Researcher: A tryptophan on a strand of the target, a SpoU-type tRNA/rRNA methyltransferase domain-containing protein from Coriobacteriia, marks the site facing our two-helix, 63-residue minibinder.

The target sequence is: MQVKPYAYASLDDVVEAAGQGPALVLVLDHVTDEGNFGAIVRSAEVVGAAGVVIPKVRAAGVGVGAYKTSAGAVLHLPIAQVSNLAAALGRLKEAGFWAAGGTEHAEQDLWHAPLEGRLALVVGSEGEGISRLVREKCDFECRLPQRGRVESLNVAQAATALCYEWLRRTMAGGADE

The starting binder is: QLTPEERKALRIRIETDNMAMVSSGMRDQLRRTDDPKERRRIRKLLRKLEKKFEKQIKKIEAQ

Co-folded model of the target and the binder:
């Protein structure tokens, strides 16, 4: 079996794919599990995100496992590797994105946060969440409400819920005119 | 390609259109929310984002 090397996009490629209107970019702060990475990429692709941004180190990347867990989605949207996530968020903000962090500590739940428009959505590792420098670049944060006894959702499941809230809000804004 | 002036104008348009969408969505959310605590959270966040938007526009204009 022969697998061709995956070609990562640049951050500028992701910005280009976003165009000038509403767009979603996922920013993964040290998501190291390949299964979670693949599942997040799958969710991003399904909702029509413009791309995914990951760090070069201490992160899952595109490999055989990610092809499988993403159901091939890694081939359908640009994935950029960057050396500095906080800088990448700065670049995205200069391209007109608002940066939102998904965190258990946020006051605002996802239903009452502006998950719409040009949005860079940051998700963090299951153990440490979003790093301080990346969090400082977020314009707002939101959480998923919890009513059960399990401590938290898996990070890929949380990302999927946030992706779909963005899709819902963005489609609603255009549905009536 | 775009001149520096045209690039600045485009960037302001992108920011403004995005803020309009966000503002419209948050005002809609406010209309549907009866809980006073939640209404205060929504208004506080909207004001914060409005300030960030104004600051960003000033930054772009100064470039």
């Amino acid at each position: 079996m022969q697998v061709k090397p995956y070609a990562y996009a640049s951050l500028d490629d992701v910005v280009e794919a976003a165009g000038q209107g509403p767009a979603l970019v996922l920013v993964l702060d040290h998501v190291t599990d390949e299964g979670n990475f693949g599942a997040i990429v799958r969710s991003a692709e399904v909702v029509g995100a413009a791309g995914v941004v990951i760090p070069k180190v201490r992160a899952a990347g595109v490999g055989v496992g990610a092809y499988k867990t993403s159901a091939g989605a890694v081939l359908h949207l640009p994935i950029a590797q960057v050396s500095n996530l906080a800088a990448a968020l700065g670049r995205l903000k200069e391209a007109g994105f608002w940066a939102a962090g998904g965190t258990e500590h946020a006051e605002q739940d996802l239903w009452h946060a502006p998950l719409e428009g040009r949005l860079a959505l940051v998700v963090g590792s299951e153990g440490e969440g979003i790093s301080r420098l990346v969090r400082e670049k977020c314009d707002f944060e939101c959480r998923l409400p919890q009513r059960g006894r399990v401590e938290s959702l898996n990070v890929a499941q949380a990302a999927t819920a946030l992706c779909y809230e963005w899709l819902r809000r963005t489609m609603a804004g255009g549905a009536d005119e | 390609q775009l001149t520096p002036e045209e690039r600045k104008a485009l960037r302001i348009r992108i920011e403004t259109d995005n803020m309009a969408m966000v503002s419209s969505g948050m005002r809609d959310q406010l209309r549907r929310t009866d809980d006073p605590k939640e209404r205060r959270r929504i208004r506080k966040l909207l004001r914060k984002l409005e300030k960030k938007f104004e600051k960003q526009i000033k930054k772009i204009e100064a470039q």

Modeller: Every structure and outcome here is a computed prediction, not a measurement.

Researcher: What does Met21Ile + Leu49Glu do, with one substitution in each helix?

Modeller: Predicted binding is greatly reduced. Originally, Met21 rests against the target's Pro22, and Leu49 against its Trp98 and Phe140. The variant cannot be placed reliably. Burying a carboxylate against aromatic rings is a plausible cause, though the substitutions are not separated.

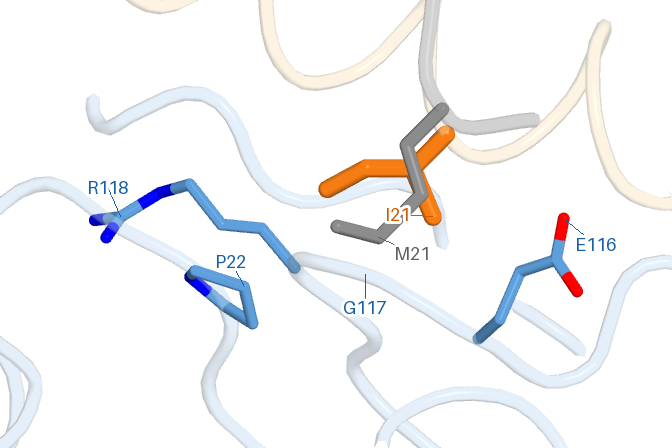
Met21Ile is overlaid on the earlier pose, with the old side chain gray, the new one orange, and target Pro22, Glu116, Gly117 and Arg118 blue. Here and below, any dashes link polar atoms that lie close in one sampled model; only those that persist from model to model count as bonds in the text.

Researcher: And Met21Ile + Gln56Arg?

Modeller: This design is predicted to bind more tightly and becomes the best so far, so both substitutions carry forward. Ile21 meets target Glu116 instead of Pro22. In helix 2, Gln56 hardly reaches the target, whereas Arg56 lies against its Lys93 and Trp98, hydrogen-bonds to its Phe97 backbone and forms a salt bridge with its Asp139. Arginine's reach may outweigh the nearby positive charge of Lys93 and the loss of salt bridges to target Glu94. Ile21's presence here also points to Glu49 as the earlier problem.

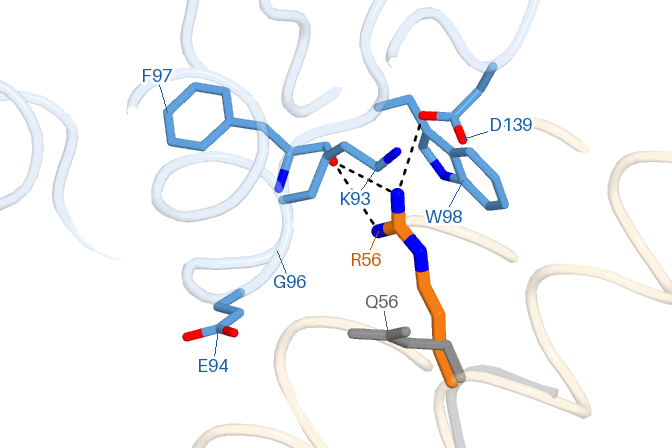
Gln56Arg is shown with target Lys93, Phe97, Trp98 and Asp139.

Researcher: What about Met26Leu + Gln29Lys, in helix 1?

Modeller: Predicted binding is essentially unchanged, and neither is kept. Leucine preserves methionine's nonpolar contact with target Pro114. Lys29 stays against target His112 and adds Trp111 and a salt bridge to Glu116, but repulsion from target Arg169 may cancel the gain.

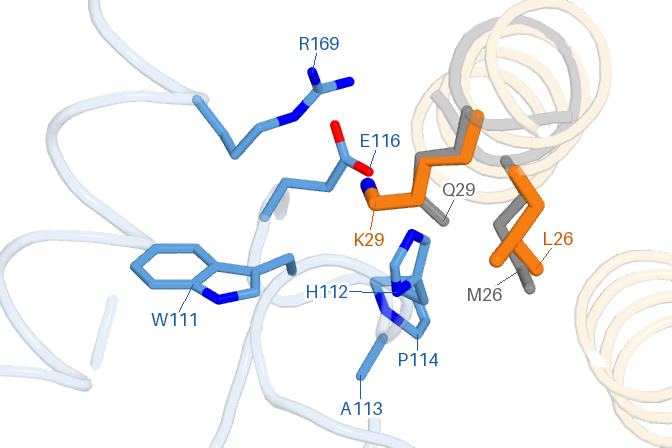
Met26Leu + Gln29Lys is shown with target Trp111, His112, Pro114, Glu116 and Arg169.

Researcher: How does Asn18Phe + Thr33Ile fare?

Modeller: It is predicted to bind far more weakly, with no dependable bound arrangement. Asn18, in helix 1, fits against target Gly117 and Arg118 and hydrogen-bonds to the latter's backbone. Phenylalanine is bulkier and cannot make that bond. The binder's loop residue Thr33 only grazes target His112, making it the less likely cause.

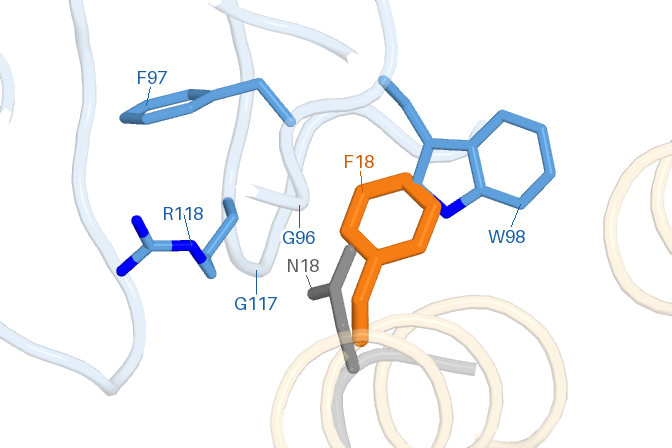
Asn18Phe is overlaid on the earlier pose beside target Gly96, Gly117 and Arg118.

Researcher: What happens with Arg11Tyr + Phe53His?

Modeller: Predicted binding stays about level, so the best design so far stands. In helix 1, Arg11's hydrogen bond to the target's Glu94 backbone gives way to tyrosine contact with its Ala95. In helix 2, histidine touches target Trp98 as phenylalanine does. Binder Arg56 gains backbone hydrogen bonds but loses its salt bridge, perhaps an even trade.

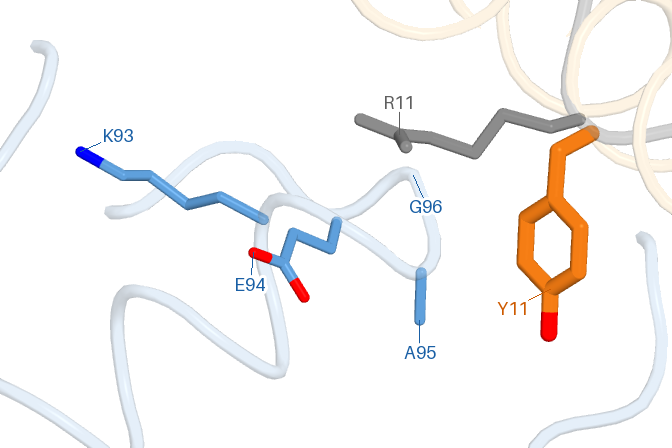
Arg11Tyr is shown with target Glu94 and Ala95.

Researcher: And Met26Glu + Leu49Trp?

Modeller: Predicted binding is sharply reduced. Position 26 exchanges contact with target Pro114 for a salt bridge to Arg169. Trp49 still touches target Trp98, but meets Ala113 and Pro114 instead of Phe140. Binder Leu10 and Gln29 lose their contacts too, suggesting that the larger ring, the new charge or both shift the helices.

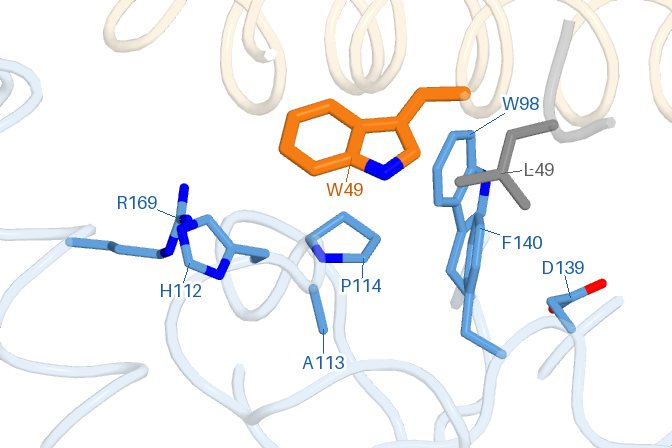
Leu49Trp is shown with target Trp98, Ala113, Pro114 and Phe140.

Researcher: What of Glu15Asp + Met26His, both in helix 1?

Modeller: This design is predicted to bind much more weakly. Asp15, like glutamate, scarcely reaches the target. His26 keeps contact with target Pro114 and adds a hydrogen bond to Glu116, yet binder Leu10 and Gln29 again disengage. Since leucine is tolerated, position 26 may prefer a nonpolar partner for the proline ring, although no design changes it alone.

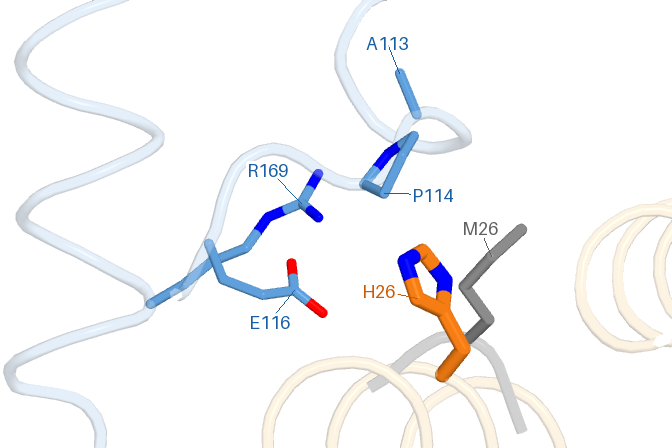
Met26His is shown with target Pro114 and Glu116.

Researcher: How about Ile14Leu + Asn18Asp?

Modeller: Predicted binding falls steeply, and no reliable pose emerges. Ile14, in helix 1, normally lies against target Gln20 and Arg118, and leucine branches differently. Aspartate matches asparagine's size but cannot donate a hydrogen bond to a backbone carbonyl. A missing donor would fit both replacements of Asn18, though Leu14 may contribute.

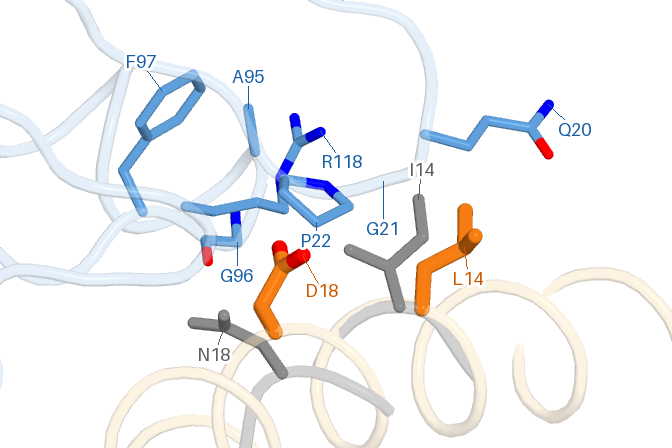
Ile14Leu + Asn18Asp is overlaid on the earlier pose near target Gln20, Gly96 and Arg118.

Researcher: What does Ile21Glu + Glu38Lys give?

Modeller: Predicted binding hardly moves, and neither carries forward. Position 21 loosens its contact with target Glu116. In helix 2, Lys38 removes a repulsion from target Asp109 but largely leaves His112. These contacts seem either minor or offsetting.

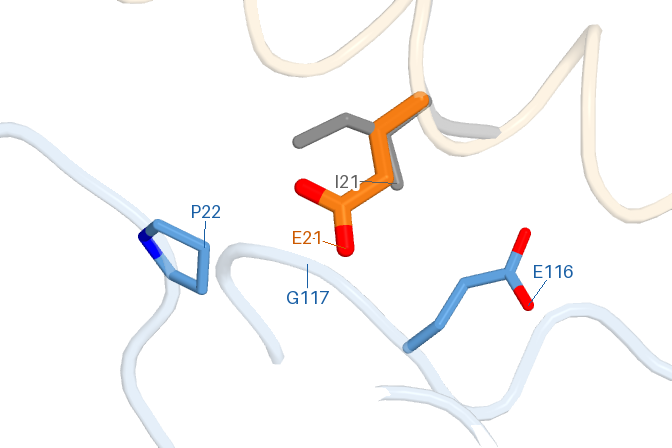
Ile21Glu is shown with target Pro22, Glu116 and Gly117.

Researcher: And Glu15Gln + Phe53His?

Modeller: Predicted binding is improved, and both join the best design so far. Where Glu15 only brushes the target, Gln15 hydrogen-bonds to its Lys93 backbone and sits against Gly96, plausibly because an amide supplies a donor. His53 stays on target Trp98, which binder Met19 now also touches, while Leu49 leaves target Phe140. His53 brings no gain alongside Tyr11, so Gln15 is the likelier contributor, without being isolated.

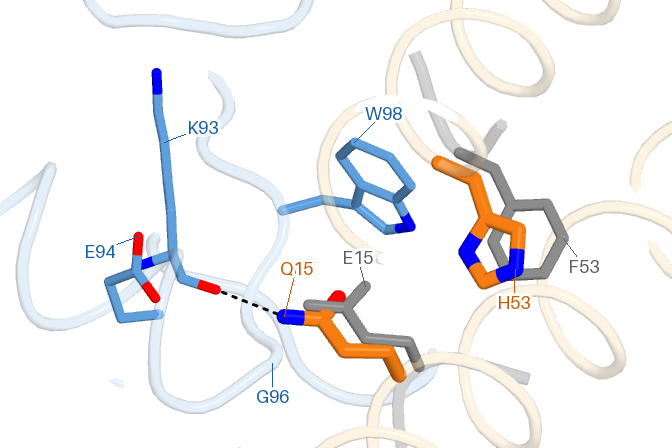
Glu15Gln + Phe53His is shown with target Lys93, Gly96 and Trp98.

Researcher: What follows from Gln15Met + Lys48Ala?

Modeller: Predicted binding is about the same, so neither is adopted. Met15 replaces the hydrogen bond with packing against target Glu94, retaining Gly96. In helix 2, Ala48 loses lysine's bond to the target's Asp139 backbone, but binder Lys52 picks one up. Neither original bond looks indispensable.

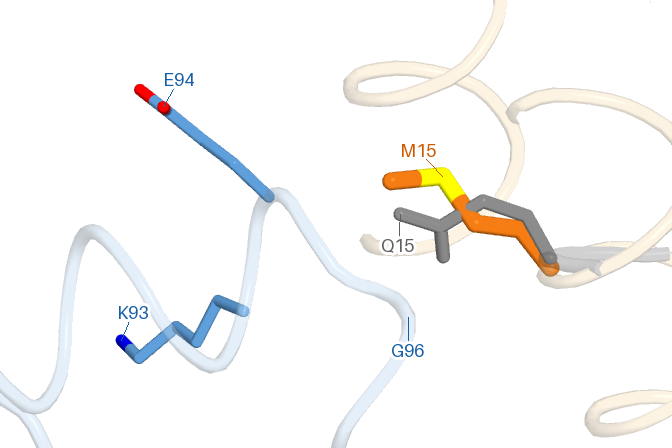
Gln15Met is shown with target Lys93, Glu94 and Gly96.

Researcher: How does Leu10Ala + Leu45Lys compare?

Modeller: It is predicted to bind more weakly. In helix 1, the short Ala10 loses leucine's contact with target Gln20. In helix 2, Leu45 covers target Pro114 and Phe140, whereas lysine turns to Gln108. Binder Gln15 and Lys48 also lose backbone bonds. Lost nonpolar packing at either position could explain the decline.

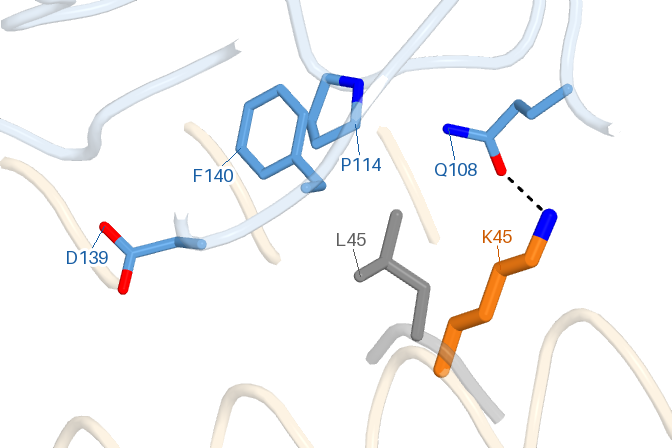
Leu45Lys is shown with target Gln108, Pro114 and Phe140.

Researcher: And Arg13Leu + Gln15Glu, in helix 1?

Modeller: Predicted binding is reduced. Leu13 gives up arginine's hydrogen bond to target Gln20, and Glu15 draws away from target Lys93 and Gly96. That fits a preference for an uncharged residue at position 15, but either substitution could be responsible.

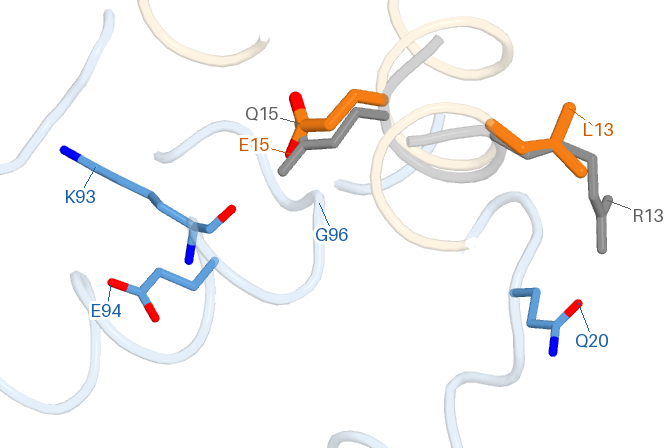
Arg13Leu + Gln15Glu is shown with target Gln20, Lys93 and Gly96.

Researcher: What about Arg11Tyr + Ile42Gln?

Modeller: The pair leaves predicted binding roughly unchanged and is not kept. Arg11 now only skims target Glu94, while tyrosine reaches Ala95, possibly offsetting the contacts binder Gln15 loses. Position 42, in helix 2, stays at the fringe of target Gln108 and His112.

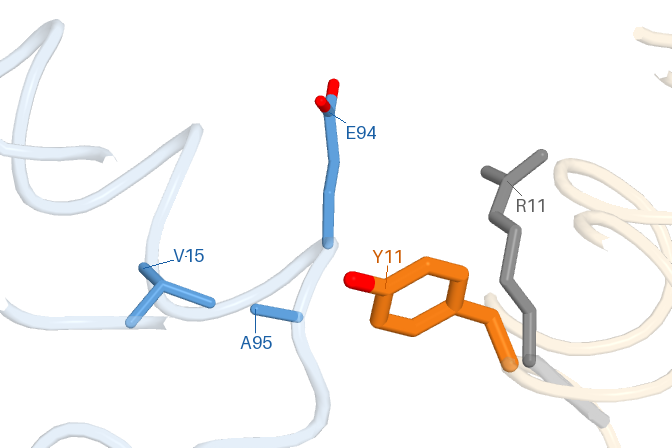
Arg11Tyr is shown with target Val15, Glu94 and Ala95.

Researcher: And Ile21Glu + Gln29Ala?

Modeller: Predicted binding is similar, so the best design so far remains. Glu21 again makes little contact, and Ala29 loses glutamine's bond to the target's Trp111 backbone and most contact with His112. The contacts do not explain why these losses cost so little.

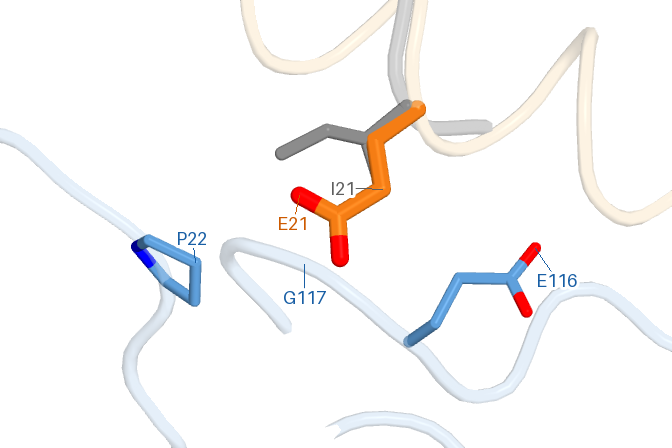
Ile21Glu is shown beside target Pro22, Glu116 and Gly117.

Researcher: What does Arg41Glu + Leu49Met do in helix 2?

Modeller: It is predicted to bind about as tightly, and neither is retained. Position 41 scarcely meets target Glu107 and Gln108 with either charge. Met49 keeps leucine's contact with target Trp98 and reaches Phe140 as binder Leu45 leaves it, so a flexible nonpolar chain seems acceptable.

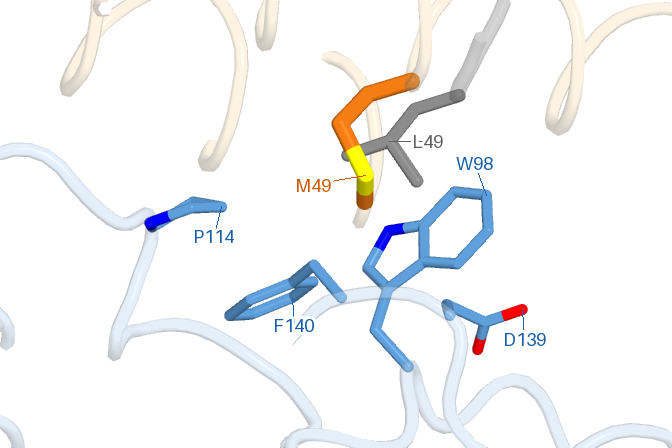
Leu49Met is shown with target Trp98 and Phe140.

Researcher: Which design is best overall?

Modeller: The one carrying Glu15Gln + Met21Ile + Phe53His + Gln56Arg. It is predicted to bind more tightly than the start, with a confidently modelled interface.

Its sequence is: QLTPEERKALRIRIQTDNMAIVSSGMRDQLRRTDDPKERRRIRKLLRKLEKKHEKRIKKIEAQ

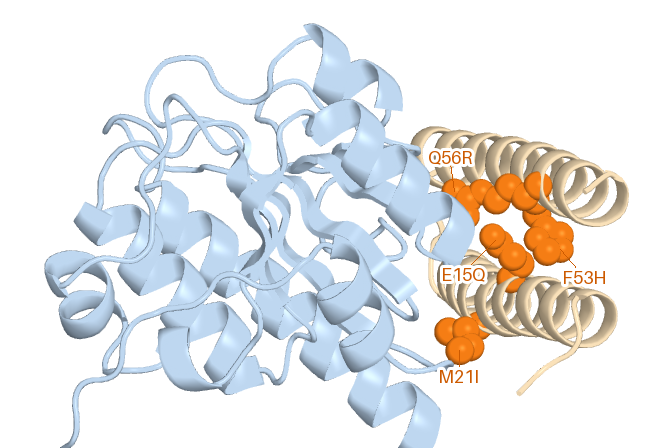
The final complex shows the target in pale blue and the binder in pale orange, with side chains that differ from the start as orange spheres.

Researcher: What does this target want from a binder?

Modeller: The predictions favor surrounding target Trp98 with binder positions 19, 49, 52, 53 and 56, and covering the target's Trp98, Pro114 and Phe140 patch with medium-sized nonpolar side chains at 26, 45 and 49. Around that patch, they favor donors to the target's backbone: asparagine at 18 and arginine at 56, which also pairs with target Asp139. Position 15 suits uncharged glutamine or methionine, and binder Leu10, Arg13 and Ile14 are worth keeping near target Gln20. Binder positions 11, 21, 29, 38, 41 and 42 appear tolerant.

Because the substitutions come in pairs, these preferences are inferences. The predictions argue against charge at 45, charge or a bulky ring at 49, polar replacements at 26, and losing the amide at 18.